Scientist: The target is a HIRAN domain-containing protein from Gammaproteobacteria: MLLQESPLAGYQYHRAPGIWQFLQIGETLRLRREPANRYDRNAISVWFKNEHLGYVPRSENRTLAQMMDRGELLEGRIVRLLEDDNPWRRIRFSVFLST

The starting antibody Fv, numbered sequentially along each chain, is: VH: EVQLQESGPSLVKPSQTLSLTCSVTGDAGSIYLVSWIRKFPGNKLEYMGYISINGRAIYHPSLKSRISITRDTSKNQYYLQLNSVTTEDTATYYCASNDLEVWGAGTTVTVSS VL: DIVLTQSPATLSVTPGDSVSLSCRASQSIIDDLHWYQQKSHESPRLLIKYASRRLSGIPSRFSGSGSGTDFTLSINSVETEDFGMYFCQQSYSLPDTFGGGTKLEIK

This is the structural model for those sequences.
Amino acid sequence: MLLQESPLAGYQYHRAPGIWQFLQIGETLRLRREPANRYDRNAISVWFKNEHLGYVPRSENRTLAQMMDRGELLEGRIVRLLEDDNPWRRIRFSVFLST
Amino acid sequence: EVQLQESGPSLVKPSQTLSLTCSVTGDAGSIYLVSWIRKFPGNKLEYMGYISINGRAIYHPSLKSRISITRDTSKNQYYLQLNSVTTEDTATYYCASNDLEVWGAGTTVTVSS
Amino acid sequence: DIVLTQSPATLSVTPGDSVSLSCRASQSIIDDLHWYQQKSHESPRLLIKYASRRLSGIPSRFSGSGSGTDFTLSINSVETEDFGMYFCQQSYSLPDTFGGGTKLEIK
Repeated sequence: MLLQESPLAGYQYHRAPGIWQFLQIGETLRLRREPANRYDRNAISVWFKNEHLGYVPRSENRTLAQMMDRGELLEGRIVRLLEDDNPWRRIRFSVFLST
Repeated sequence: EVQLQESGPSLVKPSQTLSLTCSVTGDAGSIYLVSWIRKFPGNKLEYMGYISINGRAIYHPSLKSRISITRDTSKNQYYLQLNSVTTEDTATYYCASNDLEVWGAGTTVTVSS
Repeated sequence: DIVLTQSPATLSVTPGDSVSLSCRASQSIIDDLHWYQQKSHESPRLLIKYASRRLSGIPSRFSGSGSGTDFTLSINSVETEDFGMYFCQQSYSLPDTFGGGTKLEIK
């Protein structure tokens, strides 16, 4: 079940620029809770395989974090890739409830 | 539902190019990725590579110099080319959709002179 | 490349027995481990994704466990339809790799 679509937060600070050539529309993204994150207790990191790409945006992560903390199984999927000067426009992903 | 079926020659001579087609029927719109996997004699599986709906492919590093994965969206077909084959490329070849959730029936290819 | 080592290579059992199949990764893959069944003359069938998440339509006698490097597929009360090959696969690091398989056969 589709829950939301989000831009990737923090693109320029993590591994996505170095692995851009391996990112494809349709790739599964793993979502990992970071409840001990010093800057955001609702932090959810976004991963392509073993590479940290960034985060679910802080403004959009509260409900997803609560769902994950209850044990709900969430997955991501790349839905848009753009070579854009604005890093916020480079990667867009959907979040699904896994069934 | 979606169905996948591989087709192509069952016998290829060494040094030639192996060409296979994966034909998709049913709910083709649900496919984001198509992968090619092969199973060698002795039951060893190798993930050869995959292609996304935007036409970009990712290959196993050991095959990168001689593999090509492409698609034709108008025909719902995906293609595997493997150049310069040897007897070691004898295997059953599968295509599979998305996270390997649906597999084709497989096609056995023998490389022999 | 991440090597997945499956053991035992062959497991001979009588229907009704409960069994465990092992898959060990050469490095941590967290929970990015998937299990497939391949019966004679059939294509592989995905049973379990992400170590423990059974797919819809897979009988409840199949369960997966483990994280990090050690993973187990359990079959509670094996049925005659369960005989065949079982493979694990990791999706943690490119290239994705498969284990060598465990053959489940009738005793």

Colleague: All structures and binding changes here are computed predictions, not laboratory measurements.

Scientist: What does L:D96->L do in the light chain's CDR-L3?

Colleague: Predicted affinity decreases sharply. The aspartate forms a salt bridge with target K49, whereas leucine finds no stable partner. The pose shifts, and L:S91 loses its backbone hydrogen bond to that lysine, so the charge pair probably anchors the loop.

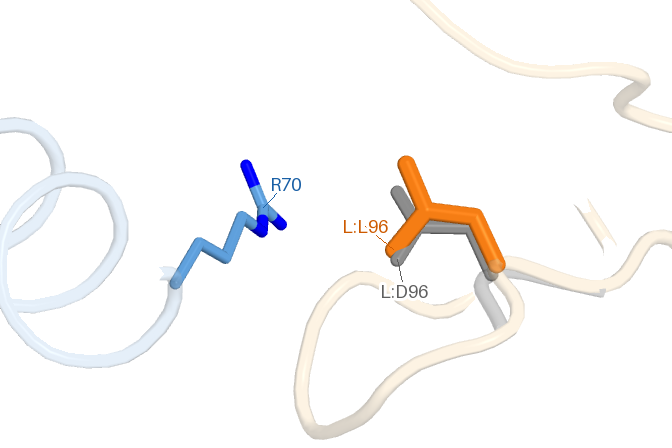
L:D96->L near target R70, with the old binder overlaid on the new pose, the old side chain gray, the new one orange and the target blue. Only one of the repeated predictions is pictured each time, with dashes for its possible hydrogen bonds; a bond that most other predictions lack is treated as absent in the text.

Scientist: And L:Y50->K, in CDR-L2?

Colleague: It is expected to hurt. Tyrosine rests against target R30, and lysine puts a positive charge beside that arginine. Repulsion plausibly outweighs the gains elsewhere, which include a salt bridge from H:D99 to target R77.

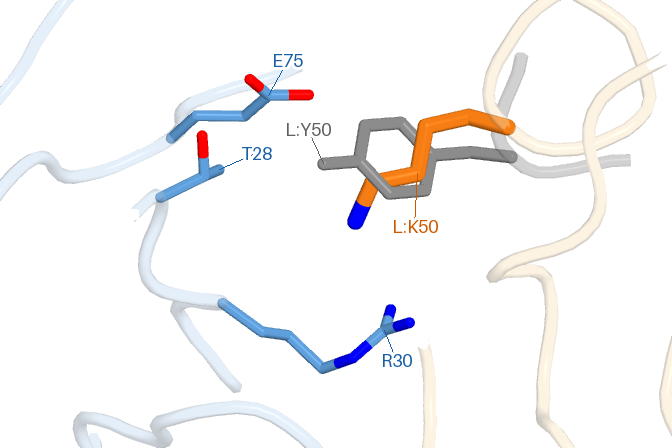
L:Y50->K with target T28, R30 and E75.

Scientist: What about H:L33->I, in the heavy chain's CDR-H1?

Colleague: This mutant is superior by the score and becomes the current lead. Leucine touches target G26, while isoleucine also reaches E27. Branching nearer the backbone may fit this strand better, although H:R56 loses a hydrogen bond to the backbone of target Q21.

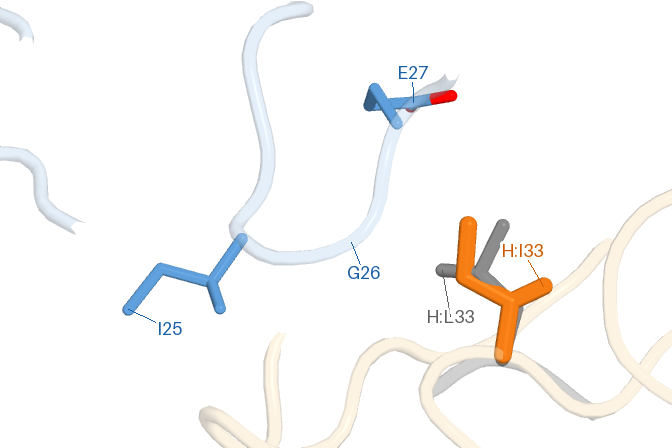
H:L33->I with target I25, G26 and E27.

Scientist: How does L:Y50->E + L:Y92->D fare?

Colleague: The pair is predicted to weaken binding greatly. Where tyrosine lies against target R30 and E75, glutamate gains a salt bridge to R30 but sits near E75's like charge. In CDR-L3, L:D92 keeps tyrosine's packing and backbone hydrogen bond with target N50. Repulsion may contribute, but the mutations' effects cannot be separated here.

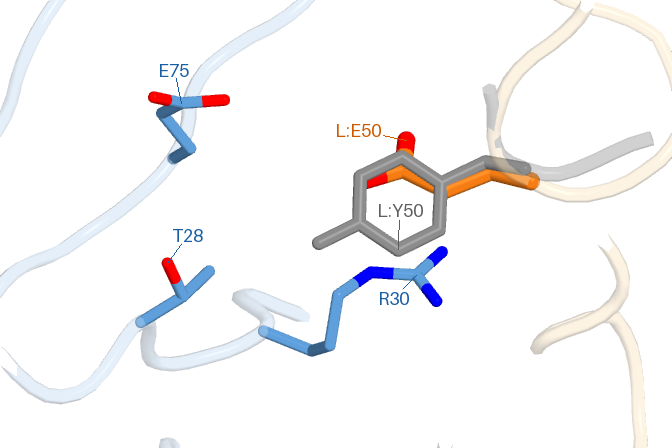
L:Y50->E with target T28, R30 and E75.

Scientist: What happens with L:R53->Y, in CDR-L2?

Colleague: Predicted affinity increases, making this the current lead. Both side chains lean on target L73, but arginine also brings its charge close to target R30. Tyrosine probably helps by keeping the hydrophobic contact without the repulsion. Framework residue L:K49 now touches L73 too, while H:I58 and L:L94 lose target F22.

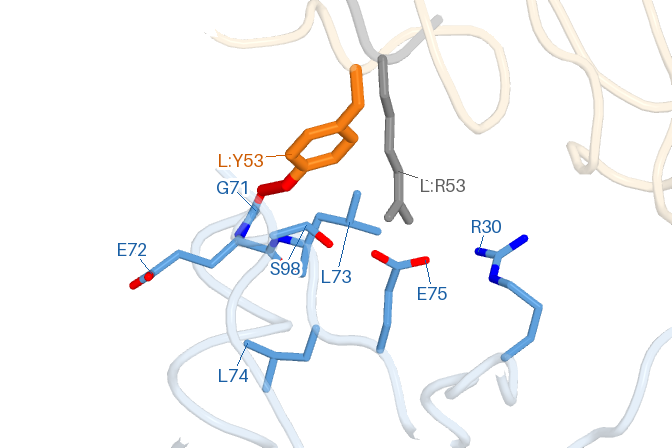
L:R53->Y with target R30, G71, E72, L73, L74, E75 and S98.

Scientist: And H:N54->G + L:Y92->N?

Colleague: Together they are expected to help, and both join the current lead. In CDR-H2, asparagine's packing against target I25 gives way to a hydrogen bond between the backbones. H:S52 and H:R56 gain bonds to the target backbone too, perhaps because flexible glycine lets the loop settle. L:N92 gives up tyrosine's packing on target N50 but retains the backbone bond. Neither mutation can take the credit alone.

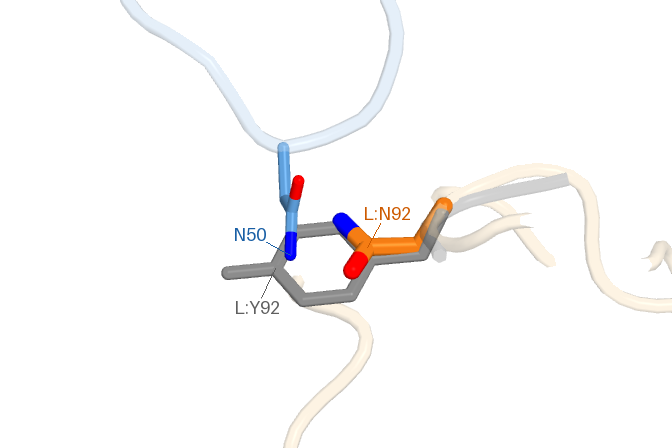
L:Y92->N with target N50.

Scientist: Does L:I30->V matter, in CDR-L1?

Colleague: Predicted affinity is essentially unchanged, so isoleucine stays. Valine meets target R32 just as isoleucine does, suggesting the extra carbon adds little.

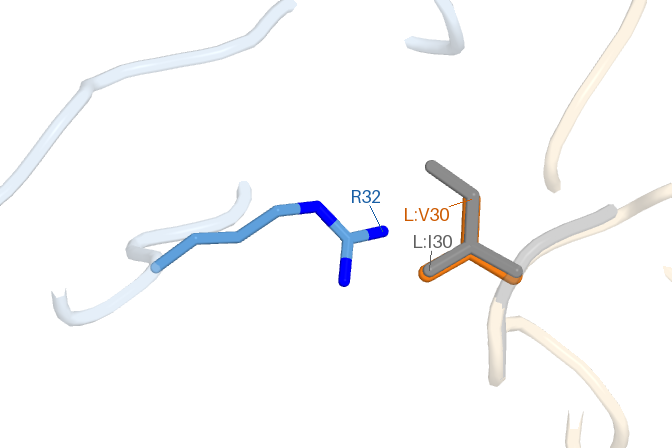
L:I30->V with target R32.

Scientist: What about H:I33->Y + L:Y50->Q?

Colleague: That mutant is inferior by the score. H:Y33 trades isoleucine's contact with target G26 for a hydrogen bond to T28. L:Q50 still lies against target R30 and L73 but loses tyrosine's packing and hydrogen bond with E75. From this pair alone, either mutation could be responsible.

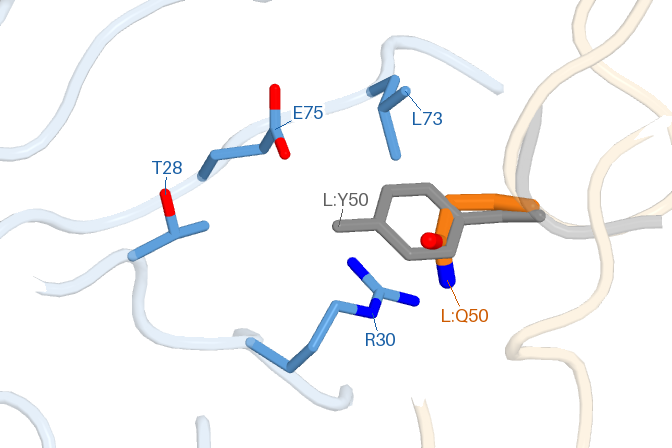
L:Y50->Q with target T28, R30, L73 and E75.

Scientist: How about H:Y32->Q + H:R56->K?

Colleague: The score hardly moves, and neither is kept. In CDR-H1, glutamine preserves tyrosine's contacts with target G26 and R77. In CDR-H2, lysine keeps hydrogen bonds to target Q21 and Q24 but loses arginine's bonds to the F22 and L23 backbone, along with its packing. The contacts don't explain why that costs so little.

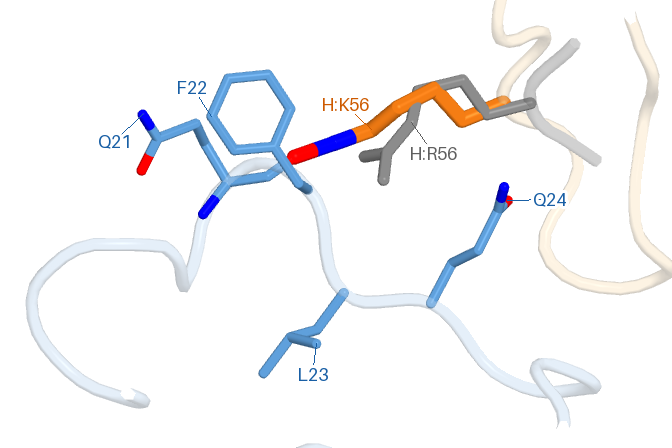
H:R56->K with target Q21, F22, L23 and Q24.

Scientist: And L:Y50->H?

Colleague: Predicted binding stays about level, so tyrosine remains. Histidine keeps the contacts with target R30 and L73 and hydrogen-bonds to both R30 and E75. A smaller, largely uncharged polar ring seems an adequate substitute.

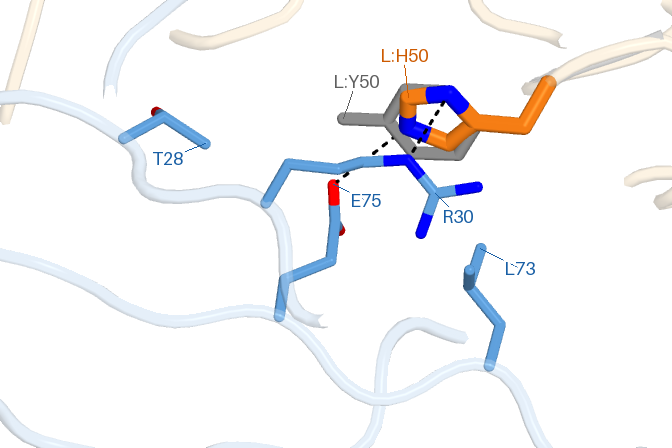
L:Y50->H with target T28, R30, L73 and E75.

Scientist: What comes of L:I30->S + L:Y53->H?

Colleague: They are expected to make little difference, and the current lead stands. Serine only grazes target R32, where isoleucine packs, and histidine takes over tyrosine's contact with target L73. As with valine, bulk at L:30 appears dispensable.

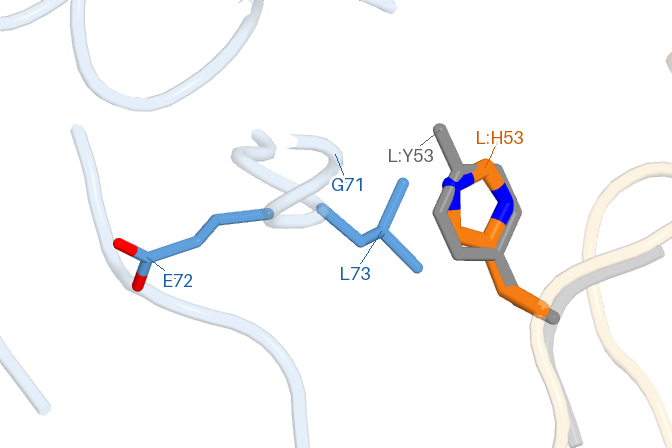
L:Y53->H with target G71, E72 and L73.

Scientist: What about H:D99->E + L:Y53->L?

Colleague: Predicted affinity decreases. In CDR-H3, glutamate retains aspartate's hydrogen bond and packing with target T28, still near the like charge of E75. Leucine, like tyrosine, touches target L73. These matching contacts reveal neither the cause nor which mutation matters.

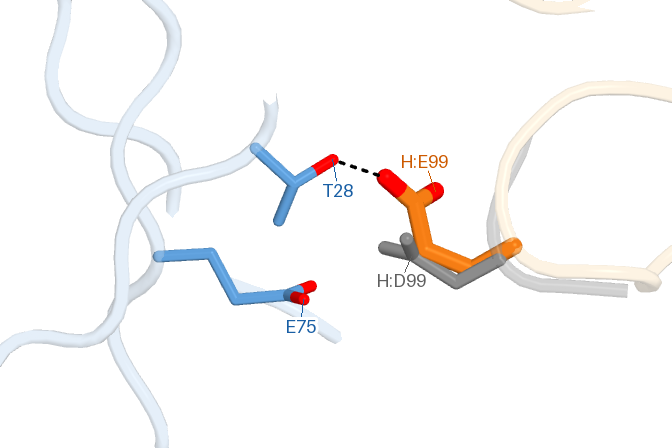
H:D99->E with target T28 and E75.

Scientist: And L:S56->K + L:L94->E?

Colleague: The combination is expected to hurt. In CDR-L2, serine and lysine alike merely brush target T99. In CDR-L3, glutamate lies against target K49 as leucine does, without forming a salt bridge. An unpaired charge may be costly there, though the mutation is not isolated.

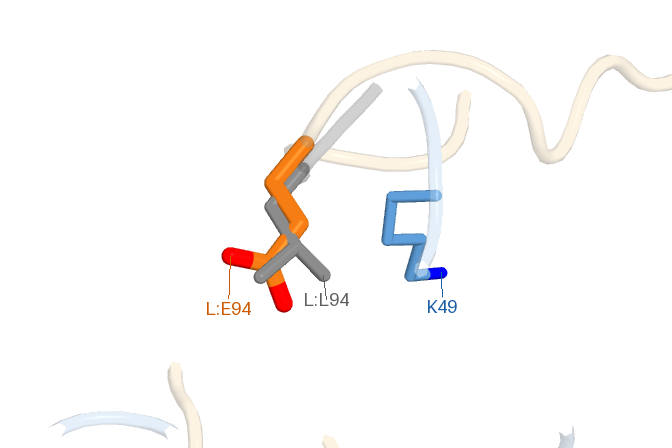
L:L94->E with target K49.

Scientist: What does L:Y50->Q do by itself?

Colleague: It scores about the same as the current lead and is not adopted. Glutamine loses target E75 but keeps R30 and L73, adding a hydrogen bond to R30. This points to H:I33->Y as the likely liability in the earlier pair, perhaps because its ring is too bulky beside target G26.

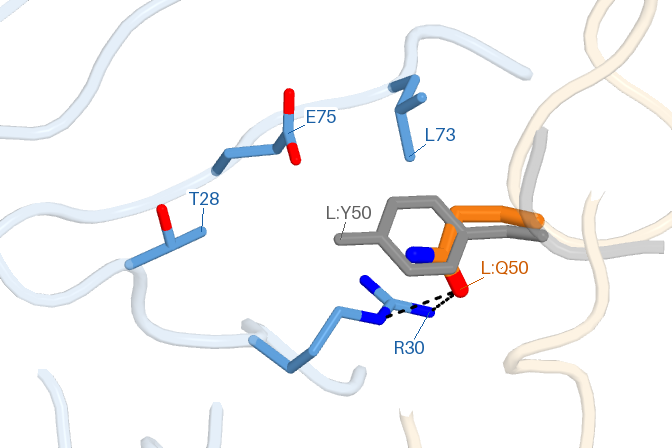
L:Y50->Q with target T28, R30, L73 and E75.

Scientist: How does H:D99->F fare?

Colleague: It is far inferior by the score. Phenylalanine removes the like charge near target E75, but it cannot replace aspartate's hydrogen bond to T28 and makes no lasting target contact. H:R56 also loses target F22. A small polar side chain seems to matter more here than relieving repulsion.

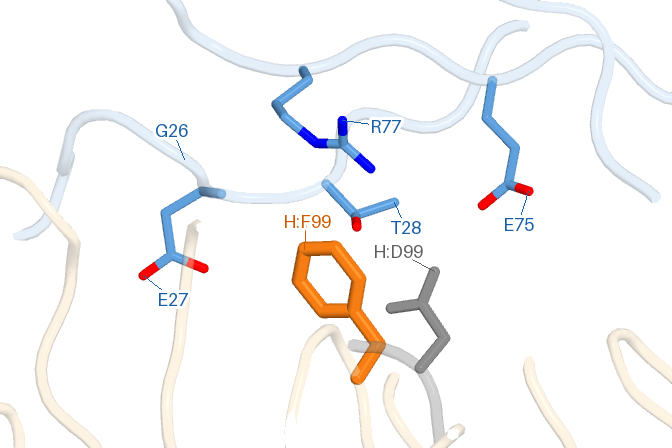
H:D99->F with target G26, E27, T28, E75 and R77.

Scientist: And H:S52->I, in CDR-H2?

Colleague: Predicted affinity decreases substantially. Serine hydrogen-bonds to target Q24 and the I25 backbone. Isoleucine touches Q24, G26 and E27 but has no hydroxyl for those bonds. Its bulk may also push the loop away, since H:Y50 and H:I53 lose their packing on the target.

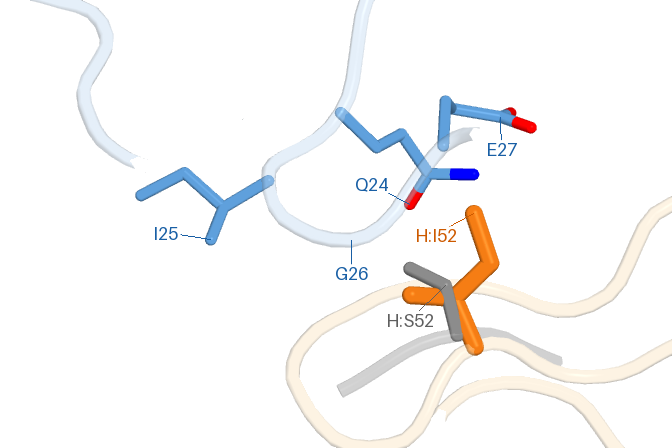
H:S52->I with target Q24, I25, G26 and E27.

Scientist: What about L:Y50->E alone?

Colleague: It is predicted to weaken binding. Glutamate still touches target R30 and L73 and forms a salt bridge with R30, but loses tyrosine's contacts with E75. Glutamine tolerates that loss, so the charge is the likelier problem. Between target R30 and E75, either sign has an unfavorable neighbor.

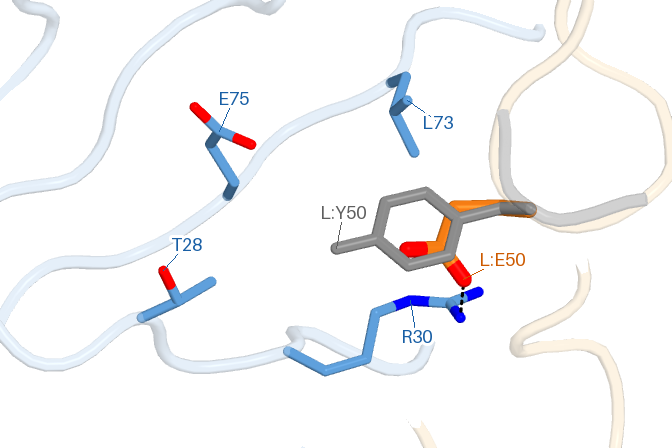
L:Y50->E with target T28, R30, L73 and E75.

Scientist: Which design comes out best overall?

Colleague: The one carrying H:L33->I + H:N54->G + L:R53->Y + L:Y92->N, which is far superior to the start by the score and has a confidently predicted interface: VH: EVQLQESGPSLVKPSQTLSLTCSVTGDAGSIYIVSWIRKFPGNKLEYMGYISIGGRAIYHPSLKSRISITRDTSKNQYYLQLNSVTTEDTATYYCASNDLEVWGAGTTVTVSS VL: DIVLTQSPATLSVTPGDSVSLSCRASQSIIDDLHWYQQKSHESPRLLIKYASYRLSGIPSRFSGSGSGTDFTLSINSVETEDFGMYFCQQSNSLPDTFGGGTKLEIK

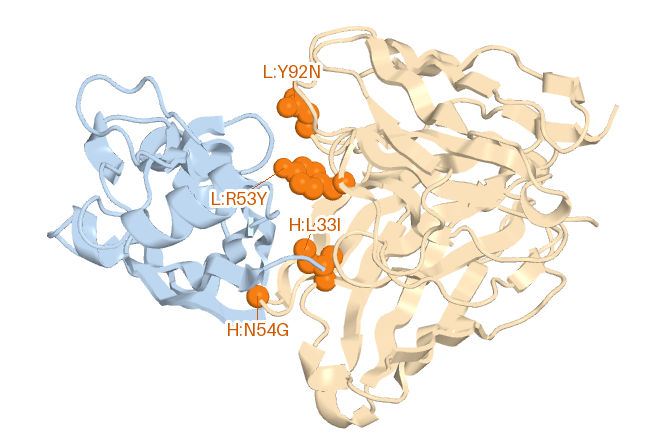
The final complex, with the target pale blue, the binder pale orange and side chains that differ from the start as orange spheres.

Scientist: So what does this target want from a binder?

Colleague: Along target Q21 to T28, the predictions favor a close fit with hydrogen bonds, many to the backbone. That means small, polar H:S52 and H:D99, isoleucine at H:33, and possibly glycine at H:54.

They also favor an acid at L:96 for target K49. The other modelled salt bridges, from L:D31 and L:D32 to target R30 and R32 and from L:K49 to target E75, remain in the final design but are untested by mutation. Beside target R30, L73 and E75, uncharged side chains do best: tyrosine, histidine or glutamine at L:50, and tyrosine or perhaps histidine at L:53. L:30 is permissive.

The predictions argue against lysine or glutamate at L:50, arginine at L:53, probably a large ring at H:33, and above all hydrophobic replacements for H:S52, H:D99 or L:D96.